# Editing an antibody against a Dysgonomonas phage envelope protein

The surface covered by this antibody Fv was a patchwork of helices, loops and strands on a phage envelope protein from Dysgonomonas. It offered hydrophobic side chains, charges of both signs and exposed backbone. All structures and effects on binding described here were computed rather than measured, and they may be mistaken.

Target sequence: MFTLREIEDAHSKVKSGVDFPQYIRDLIAMGISRYSIYVNDGHAEYIGNEGHTVFSEAEYEKLHVISDADINKFREYLKAHQQGRTNYFTFCENSAETGIYKWEIDTANKTCIYYDSFGNFVLEEKIPK

Starting antibody: VH: EVQLVQSGAEVKKPGESLKISCKGSGYTFTDFFIAWVRQMPGKGLEWMGMIYPEDLDTRYSPSFQGQVTISADKSITTAYLQWSSLKASDTAMYYCARAEFLFFFITDYWGQGTLVTVSS VL: DIVMTQTPLSSPVTLGQPASISCRSSQSLRLFLRTYALSWLQQRPGQPPRLLIYKGSNRDSGVPDRFSGSGAGTDFTLKISRVEAEDVGVYYCMQDDQLPLTFGGGTKVEIK

Predicted structure:
């Protein structure tokens, strides 16, 4: 059974984008099939075999996630963040302002999908292999 | 092993142009930013800007926007820093550094530096 | 712009004694899973900067374990448990959270 400590240890080794594929392989080796980051407080949920689930702690005070997603504005914010124009917490605020409730990494398919508060698909990205 | 090798020291006069280089090796050059950092004599470090060689996306510190040009040639795995008209205040050591873009802009490998001296 | 404030400016230390360097950011550098967008760099005399610590507390490869990074939010510390002659130089904190990247003013560690 994988633990939060094991996930934290694997994540600590990631220094650059070239380390990320190994991190995903480490998660797969732990039996983690997907994980989600929840925008309202920044906590993560790691999901593995037979419903085994590990949660991280909240990272920040709760943000209000609006119920109506604005995909066009979110795409603008996402691009700005990927270009280094906003920090992580600012990206979380921008995500909340545009109706993103969580994003989910599928470790096998190597995808990141952004969802609204009703569970509707908003946007998908391929993560680096 | 990852290496960043910079061009040699330069002695210039005010008003002259200059282009210095940073050649990367031992990694996929187009997967990382190359950042330029200035260190004036006896002073600390100042981030000048960076370039992503794959698509030439170039980002400048506001303090250096319009003062220098950052460029790259991915076919020879080389990044450049250039001035159209040097000033005496450009006298400094200039470093290139490899910066990652996916999570944070960690600068994990640094070039040896290029000393630029601008005097009459 | 995130302002990085570093203290002390100079840290003269007796060989074998500890050194402690403080860095404060003008806003939180908190990231994911209790990591921080803060690096520590060492610049030995006449040499380029070298990465020591990344993500607040992770030692880079080949960095001796006498170096440790700690802190959270806006307040960070680099400690050298037992200063050796080769540790002489200037140490910089750097935020790598957002552009423009910014550095602390540096702390000179020297042997007295």
């Amino acid at each position: 059974m994988f633990t939060l400590r094991e996930i934290e240890d694997a994540h600590s080794k990631v220094k650059s984008g070239v380390d990320f594929p190994q991190y995903i392989r480490d998660l797969i080796a732990m039996g983690i099939s997907r994980y989600s980051i929840y925008v309202n407080d920044g906590h993560a949920e790691y999901i593995g075999n037979e419903g085994h689930t590990v949660f991280s702690e909240a990272e920040y005070e709760k943000l209000h996630v609006i119920s109506d997603a604005d995909i066009n504005k979110f795409r603008e914010y996402l691009k700005a963040h990927q270009q280094g124009r906003t920090n992580y917490f600012t990206f979380c605020e921008n995500s909340a302002e545009t109706g993103i409730y969580k994003w989910e990494i599928d470790t096998a398919n190597k995808t990141c999908i952004y969802y609204d508060s009703f569970g509707n698909f908003v946007l998908e990205e391929k993560i680096p292999k | 092993e990852v290496q960043l090798v910079q061009s040699g020291a330069e002695v210039k006069k005010p008003g002259e142009s200059l282009k210095i280089s940073c050649k990367g090796s031992g990694y996929t050059f187009t997967d990382f930013f190359i950042a330029w950092v200035r260190q004036m004599p006896g002073k600390g470090l100042e981030w000048m800007g960076m370039i992503y060689p794959e698509d030439l996306d170039t980002r400048y510190s506001p303090s250096f926007q319009g003062q220098v040009t950052i460029s790259a040639d991915k076919s020879i795995t080389t990044a450049y820093l250039q001035w159209s008209s040097l000033k005496a205040s450009d006298t400094a050591m200039y470093y290139c550094a490899r910066a990652e873009f996916l999570f944070f802009f960690i600068t994990d490998y640094w070039g040896q530096g290029t000393l630029v001296t601008v005097s009459s | 712009d995130i302002v990085m404030t570093q203290t002390p400016l100079s840290s003269p230390v007796t060989l074998g004694q500890p050194a402690s360097i403080s860095c404060r950011s003008s806003q939180s550098l908190r990231l994911f899973l209790r990591t921080y967008a803060l690096s520590w760099l060492q610049q030995r005399p006449g040499q380029p900067p070298r990465l020591l610590i990344y993500k607040g507390s992770n030692r880079d490869s080949g960095v001796p374990d006498r170096f440790s990074g700690s802190g959270a939010g806006t307040d960070f510390t680099l400690k050298i448990s037992r200063v050796e002659a080769e540790d002489v130089g200037v140490y910089y904190c750097m935020q790598d959270d957002q552009l423009p990247l910014t550095f602390g003013g540096g702390t000179k560690v020297e042997i007295k």

Residues are numbered sequentially along each chain, not by an antibody numbering scheme. Antibody residues are marked heavy-chain or light-chain, and all others belong to the target. Each candidate carried one edit and was compared with the baseline, the best design up to that point.

## Light-chain CDR2 and the target backbone near S12

Light-chain K55→H appeared to impair predicted binding to the target. The lysine had hydrogen-bonded to the backbone of H11 and V14, whereas the histidine only grazed V14. Lysine carries its donor group on a long, flexible arm, and the shorter, stiffer histidine probably could not reach the same acceptors. New contacts from light-chain L33 to E8 and from light-chain N58 to the S12 backbone did not make up the loss, so the lysine stayed.

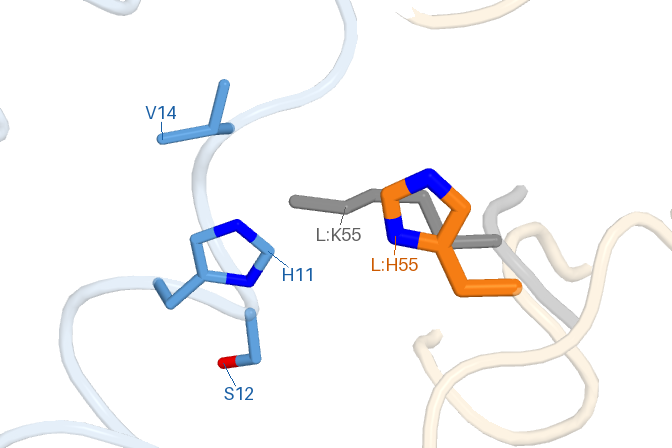
Light-chain K55→H beside target H11, S12 and V14, with the old side chain in gray, the new one in orange and the target residues in blue. Throughout, dashed lines are the polar contacts of just the one model drawn; the description keeps to bonds found in a majority of the models.

The light-chain N58→T mutant looked like an improvement in the prediction. The asparagine had scarcely reached S12, but the threonine hydrogen-bonded to its backbone. Elsewhere, light-chain Y54 gave up its own bond to that backbone, and light-chain L33 gained packing against E8. Threonine's branched side chain may have held its hydroxyl in a more favorable position for the bond. This candidate became the baseline.

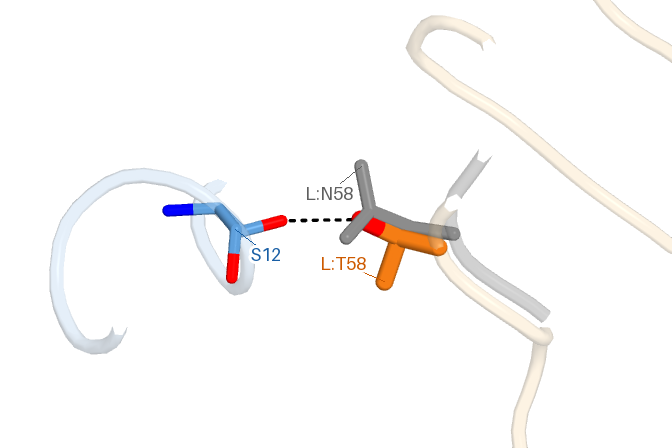
Light-chain N58→T beside target S12.

## Light-chain CDR1 and the patch around H11 and E59

Light-chain F32→L seemed to diminish predicted affinity. The phenylalanine had rested against H11, I37, A44 and E59, spanning helix, strand and loop residues. The leucine lay against Y88 instead. Heavy-chain L102 also gained contact with S16, while heavy-chain F32 lost V18. Hydrophobicity alone was apparently no substitute for a broad, flat ring, and the edit was dropped.

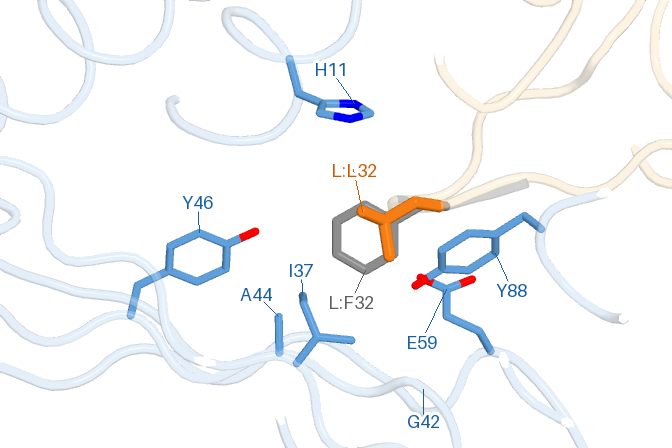
Light-chain F32→L among target H11, I37, A44, E59 and Y88.

Light-chain L33→Y made computed binding much weaker. The tyrosine preserved the leucine's packing against E8 and H11 and its backbone hydrogen bond to E59, and it added a hydrogen bond to Y46. Farther away, the heavy chain gained contacts with R85 and T86, including a salt bridge, but heavy-chain F32 lost V18 and heavy-chain R59 lost its bonds to the Q83 and G84 backbone. The larger ring may have shifted how the whole antibody sat, although the local contacts did not explain the penalty. The baseline stood.

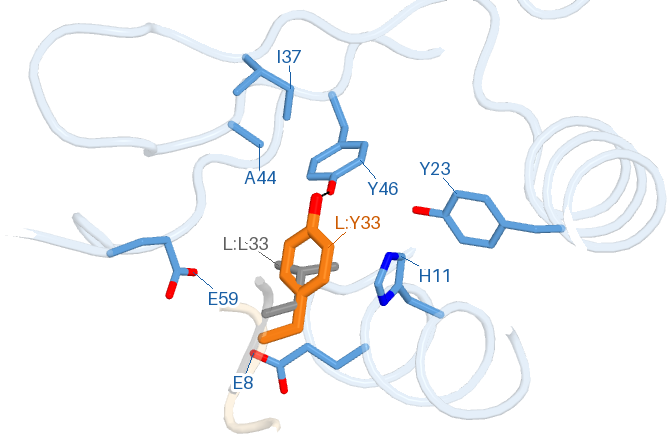
Light-chain L33→Y near target E8, H11, Y46 and E59.

Light-chain L33→V appeared to impair modelled binding severely. Where leucine had engaged E8, H11 and E59, the valine candidate could not be placed reliably on the target, so its contacts were unknown. Valine is shorter and branches closer to the backbone, which might have cost it reach or altered the loop's shape. The leucine was retained.

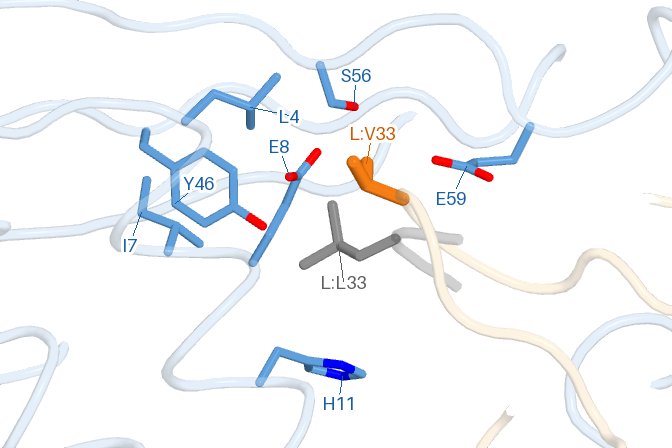
Light-chain L33→V with target I7, E8, H11, Y46 and E59.

Honestly, the light-chain F32→N mutant looked like a large step backward in predicted binding. No trustworthy bound arrangement emerged for it. A small polar amide would be a poor replacement for the ring that had covered H11, I37, A44 and E59. Together with the leucine result, this suggested that both size and hydrophobic character mattered here. The baseline kept its phenylalanine.

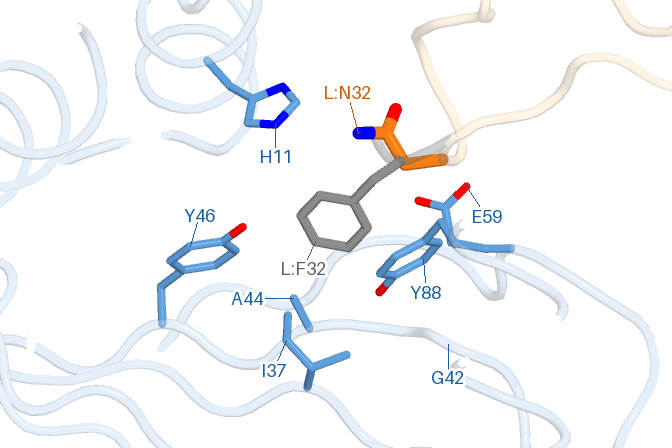
Light-chain F32→N, laid onto the earlier design's pose, with target H11, I37, A44 and E59.

## Heavy-chain CDR3 near F20 and Y88

Heavy-chain L102→F seemed to enhance predicted affinity. The leucine had touched F20 in the starting design, but in the baseline it only brushed G17, Q82 and G84. The phenylalanine settled against V14, S16, G17 and F20. Its larger ring probably filled a partly hydrophobic space that leucine had left loose. Although heavy-chain R59 lost its bond to the G84 backbone, the edit was carried forward.

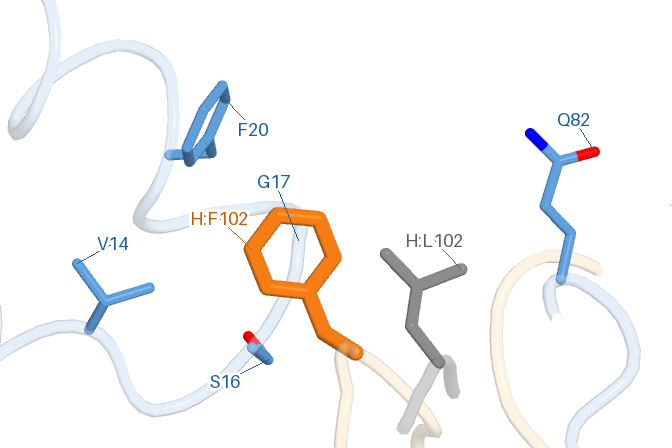
Heavy-chain L102→F near target V14, S16, G17, F20 and Q82.

Heavy-chain F103→M made modelled binding stronger. Both the baseline's phenylalanine and the new methionine leaned on Y88, so the contacts offered no clear explanation. Methionine is hydrophobic but flexible, and it may have fitted more comfortably beside the ring just introduced next door. This candidate became the baseline.

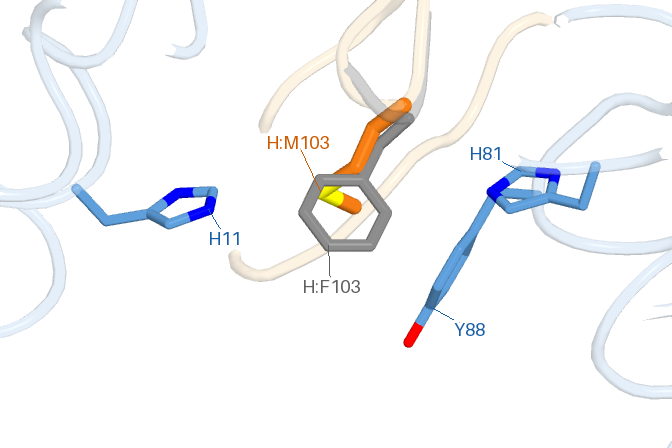
Heavy-chain F103→M near target H11, H81 and Y88.

Heavy-chain F102→Q appeared to impair predicted binding greatly. The packing against V14, S16, G17 and F20 vanished, leaving the glutamine in glancing contact with H81 and Q82. Heavy-chain F101 picked up Q82, but heavy-chain R59 lost its bond to the Q83 backbone, and light-chain R30 lost both its bond to the A58 backbone and its packing against E59. As with leucine, the likely shortcoming was a failure to fill the space beside F20, here made worse by polarity. The phenylalanine stayed.

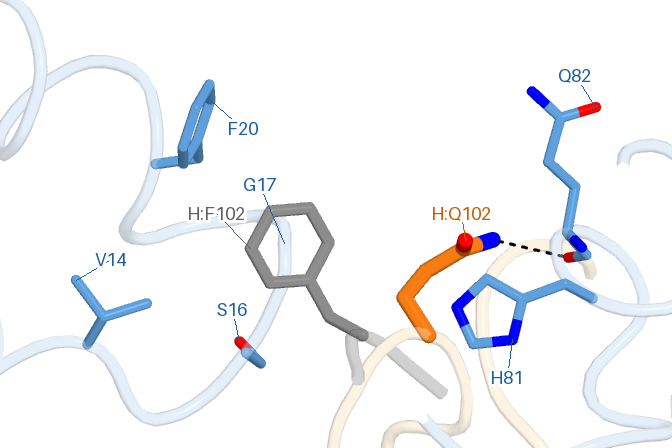
Heavy-chain F102→Q with target V14, S16, G17, F20, H81 and Q82.

## The CDR3 loops at N87 and K15

The light-chain Q98→N mutant looked like a wash in the prediction. The glutamine had only skimmed N87, whereas the shorter asparagine packed against it and formed a hydrogen bond. A polar group must give up bonds to water to make such a contact, which may explain why it brought no clear gain. The edit was not adopted.

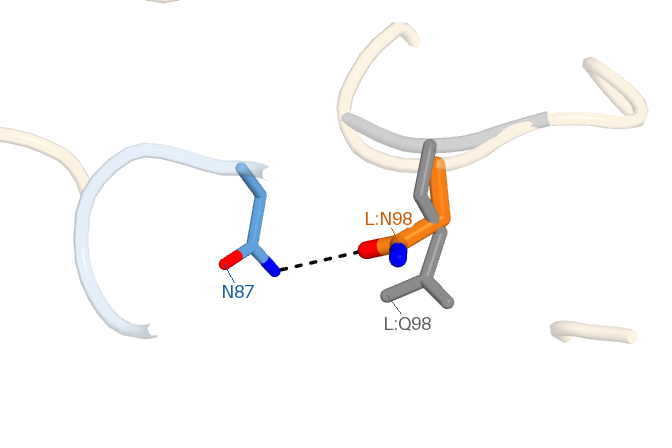
Light-chain Q98→N beside target N87.

Heavy-chain I106→D seemed to diminish computed affinity. The isoleucine's packing against K15 was replaced by a salt bridge. Heavy-chain F33, Y52 and D55 gained contacts with R85, while heavy-chain R59 lost its hold on Q83 and R85 and heavy-chain E100 lost a hydrogen bond to S16. Lysine has a long hydrocarbon stem, and covering it may have been worth more than adding an acid, especially as light-chain D60 already paired with the charge. The isoleucine was kept.

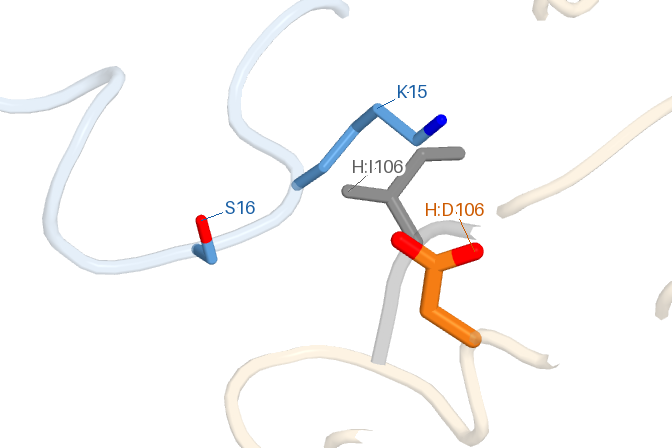
Heavy-chain I106→D beside target K15 and S16.

Light-chain D97→T made predicted binding far weaker. The aspartate had both hydrogen-bonded to N87 and packed against it, while the threonine managed only a backbone hydrogen bond. Light-chain K55 gained a bond to H11, and light-chain R30 lost its bond to the A58 backbone. The carboxylate was probably a better partner for the N87 amide than a short, neutral side chain could be. The baseline was unchanged.

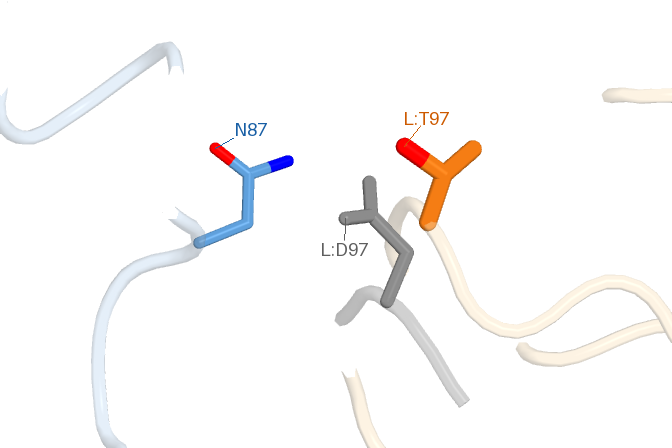
Light-chain D97→T beside target N87.

## Light-chain CDR1 at E8 and heavy-chain CDR2 at R85

Light-chain L33→F appeared to impair modelled binding sharply. The phenylalanine retained the leucine's contacts with E8, H11 and E59 and added packing against I7 and Y46, while light-chain K55 gained a bond to H11. Within the same loop, however, light-chain R30 lost its A58 backbone bond and E59 packing, and light-chain F32 lost A44. The ring may have won its extra contacts by displacing its neighbors. With tyrosine and valine also faring badly, the site seemed to favor leucine's particular size and shape, and leucine remained.

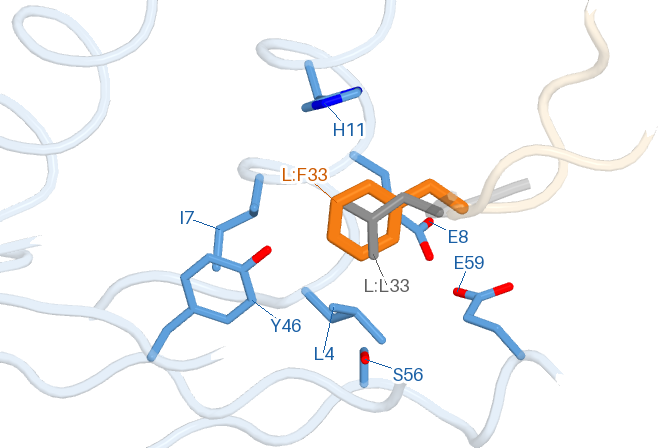
Light-chain L33→F among target I7, E8, H11, Y46 and E59.

Honestly, the heavy-chain R59→P mutant looked like a wash for predicted affinity. The arginine had hydrogen-bonded to the Q83 backbone and rested against R85, which brought two positive charges close together. The proline made no lasting contact with the target. Relief from that repulsion may have offset the lost interactions. The baseline kept its arginine.

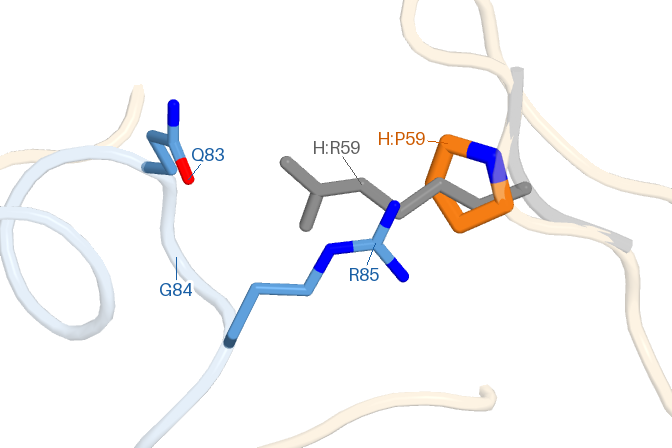
Heavy-chain R59→P near target Q83, G84 and R85.

## The interface as a whole

The best design combined light-chain N58→T with heavy-chain L102→F and heavy-chain F103→M. It was predicted to bind far better than the starting antibody, and its interface was modelled with confidence.

Final antibody: VH: EVQLVQSGAEVKKPGESLKISCKGSGYTFTDFFIAWVRQMPGKGLEWMGMIYPEDLDTRYSPSFQGQVTISADKSITTAYLQWSSLKASDTAMYYCARAEFFMFFITDYWGQGTLVTVSS VL: DIVMTQTPLSSPVTLGQPASISCRSSQSLRLFLRTYALSWLQQRPGQPPRLLIYKGSTRDSGVPDRFSGSGAGTDFTLKISRVEAEDVGVYYCMQDDQLPLTFGGGTKVEIK

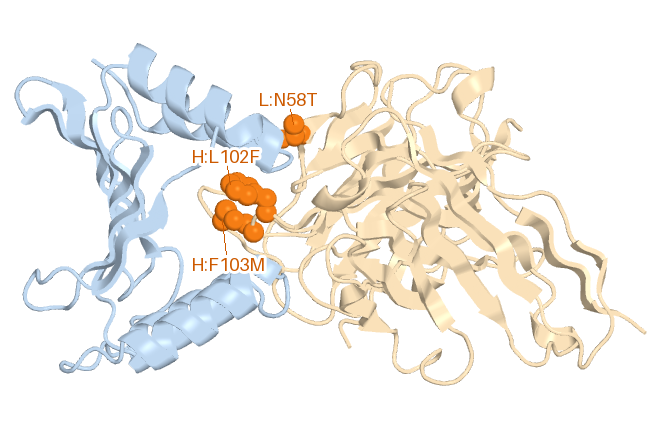
The whole final complex, with the target in pale blue, the antibody in pale orange and the side chains that differ from the start as orange spheres.

The predictions favored a binder with closely fitted hydrophobic side chains: phenylalanine at heavy-chain 102 against V14 and F20, phenylalanine at light-chain 32 over I37 and A44, and leucine at light-chain 33 beside E8 and H11. They also preferred a flexible methionine at heavy-chain 103 against Y88 and a nonpolar isoleucine at heavy-chain 106 along K15.

Among polar contacts, they favored lysine at light-chain 55 and threonine at light-chain 58 to bond with the backbone of H11, S12 and V14, along with aspartate at light-chain 97 to engage N87. Light-chain 98 and heavy-chain 59 each tolerated the one alternative tried.

The changes to avoid, by these predictions, were smaller or polar replacements for either phenylalanine, a ring or a shorter branch at light-chain 33, a shorter donor at light-chain 55, loss of the carboxylate at light-chain 97, and an acid at heavy-chain 106. On this surface, an added hydrogen bond or salt bridge was not enough by itself to promise better predicted binding.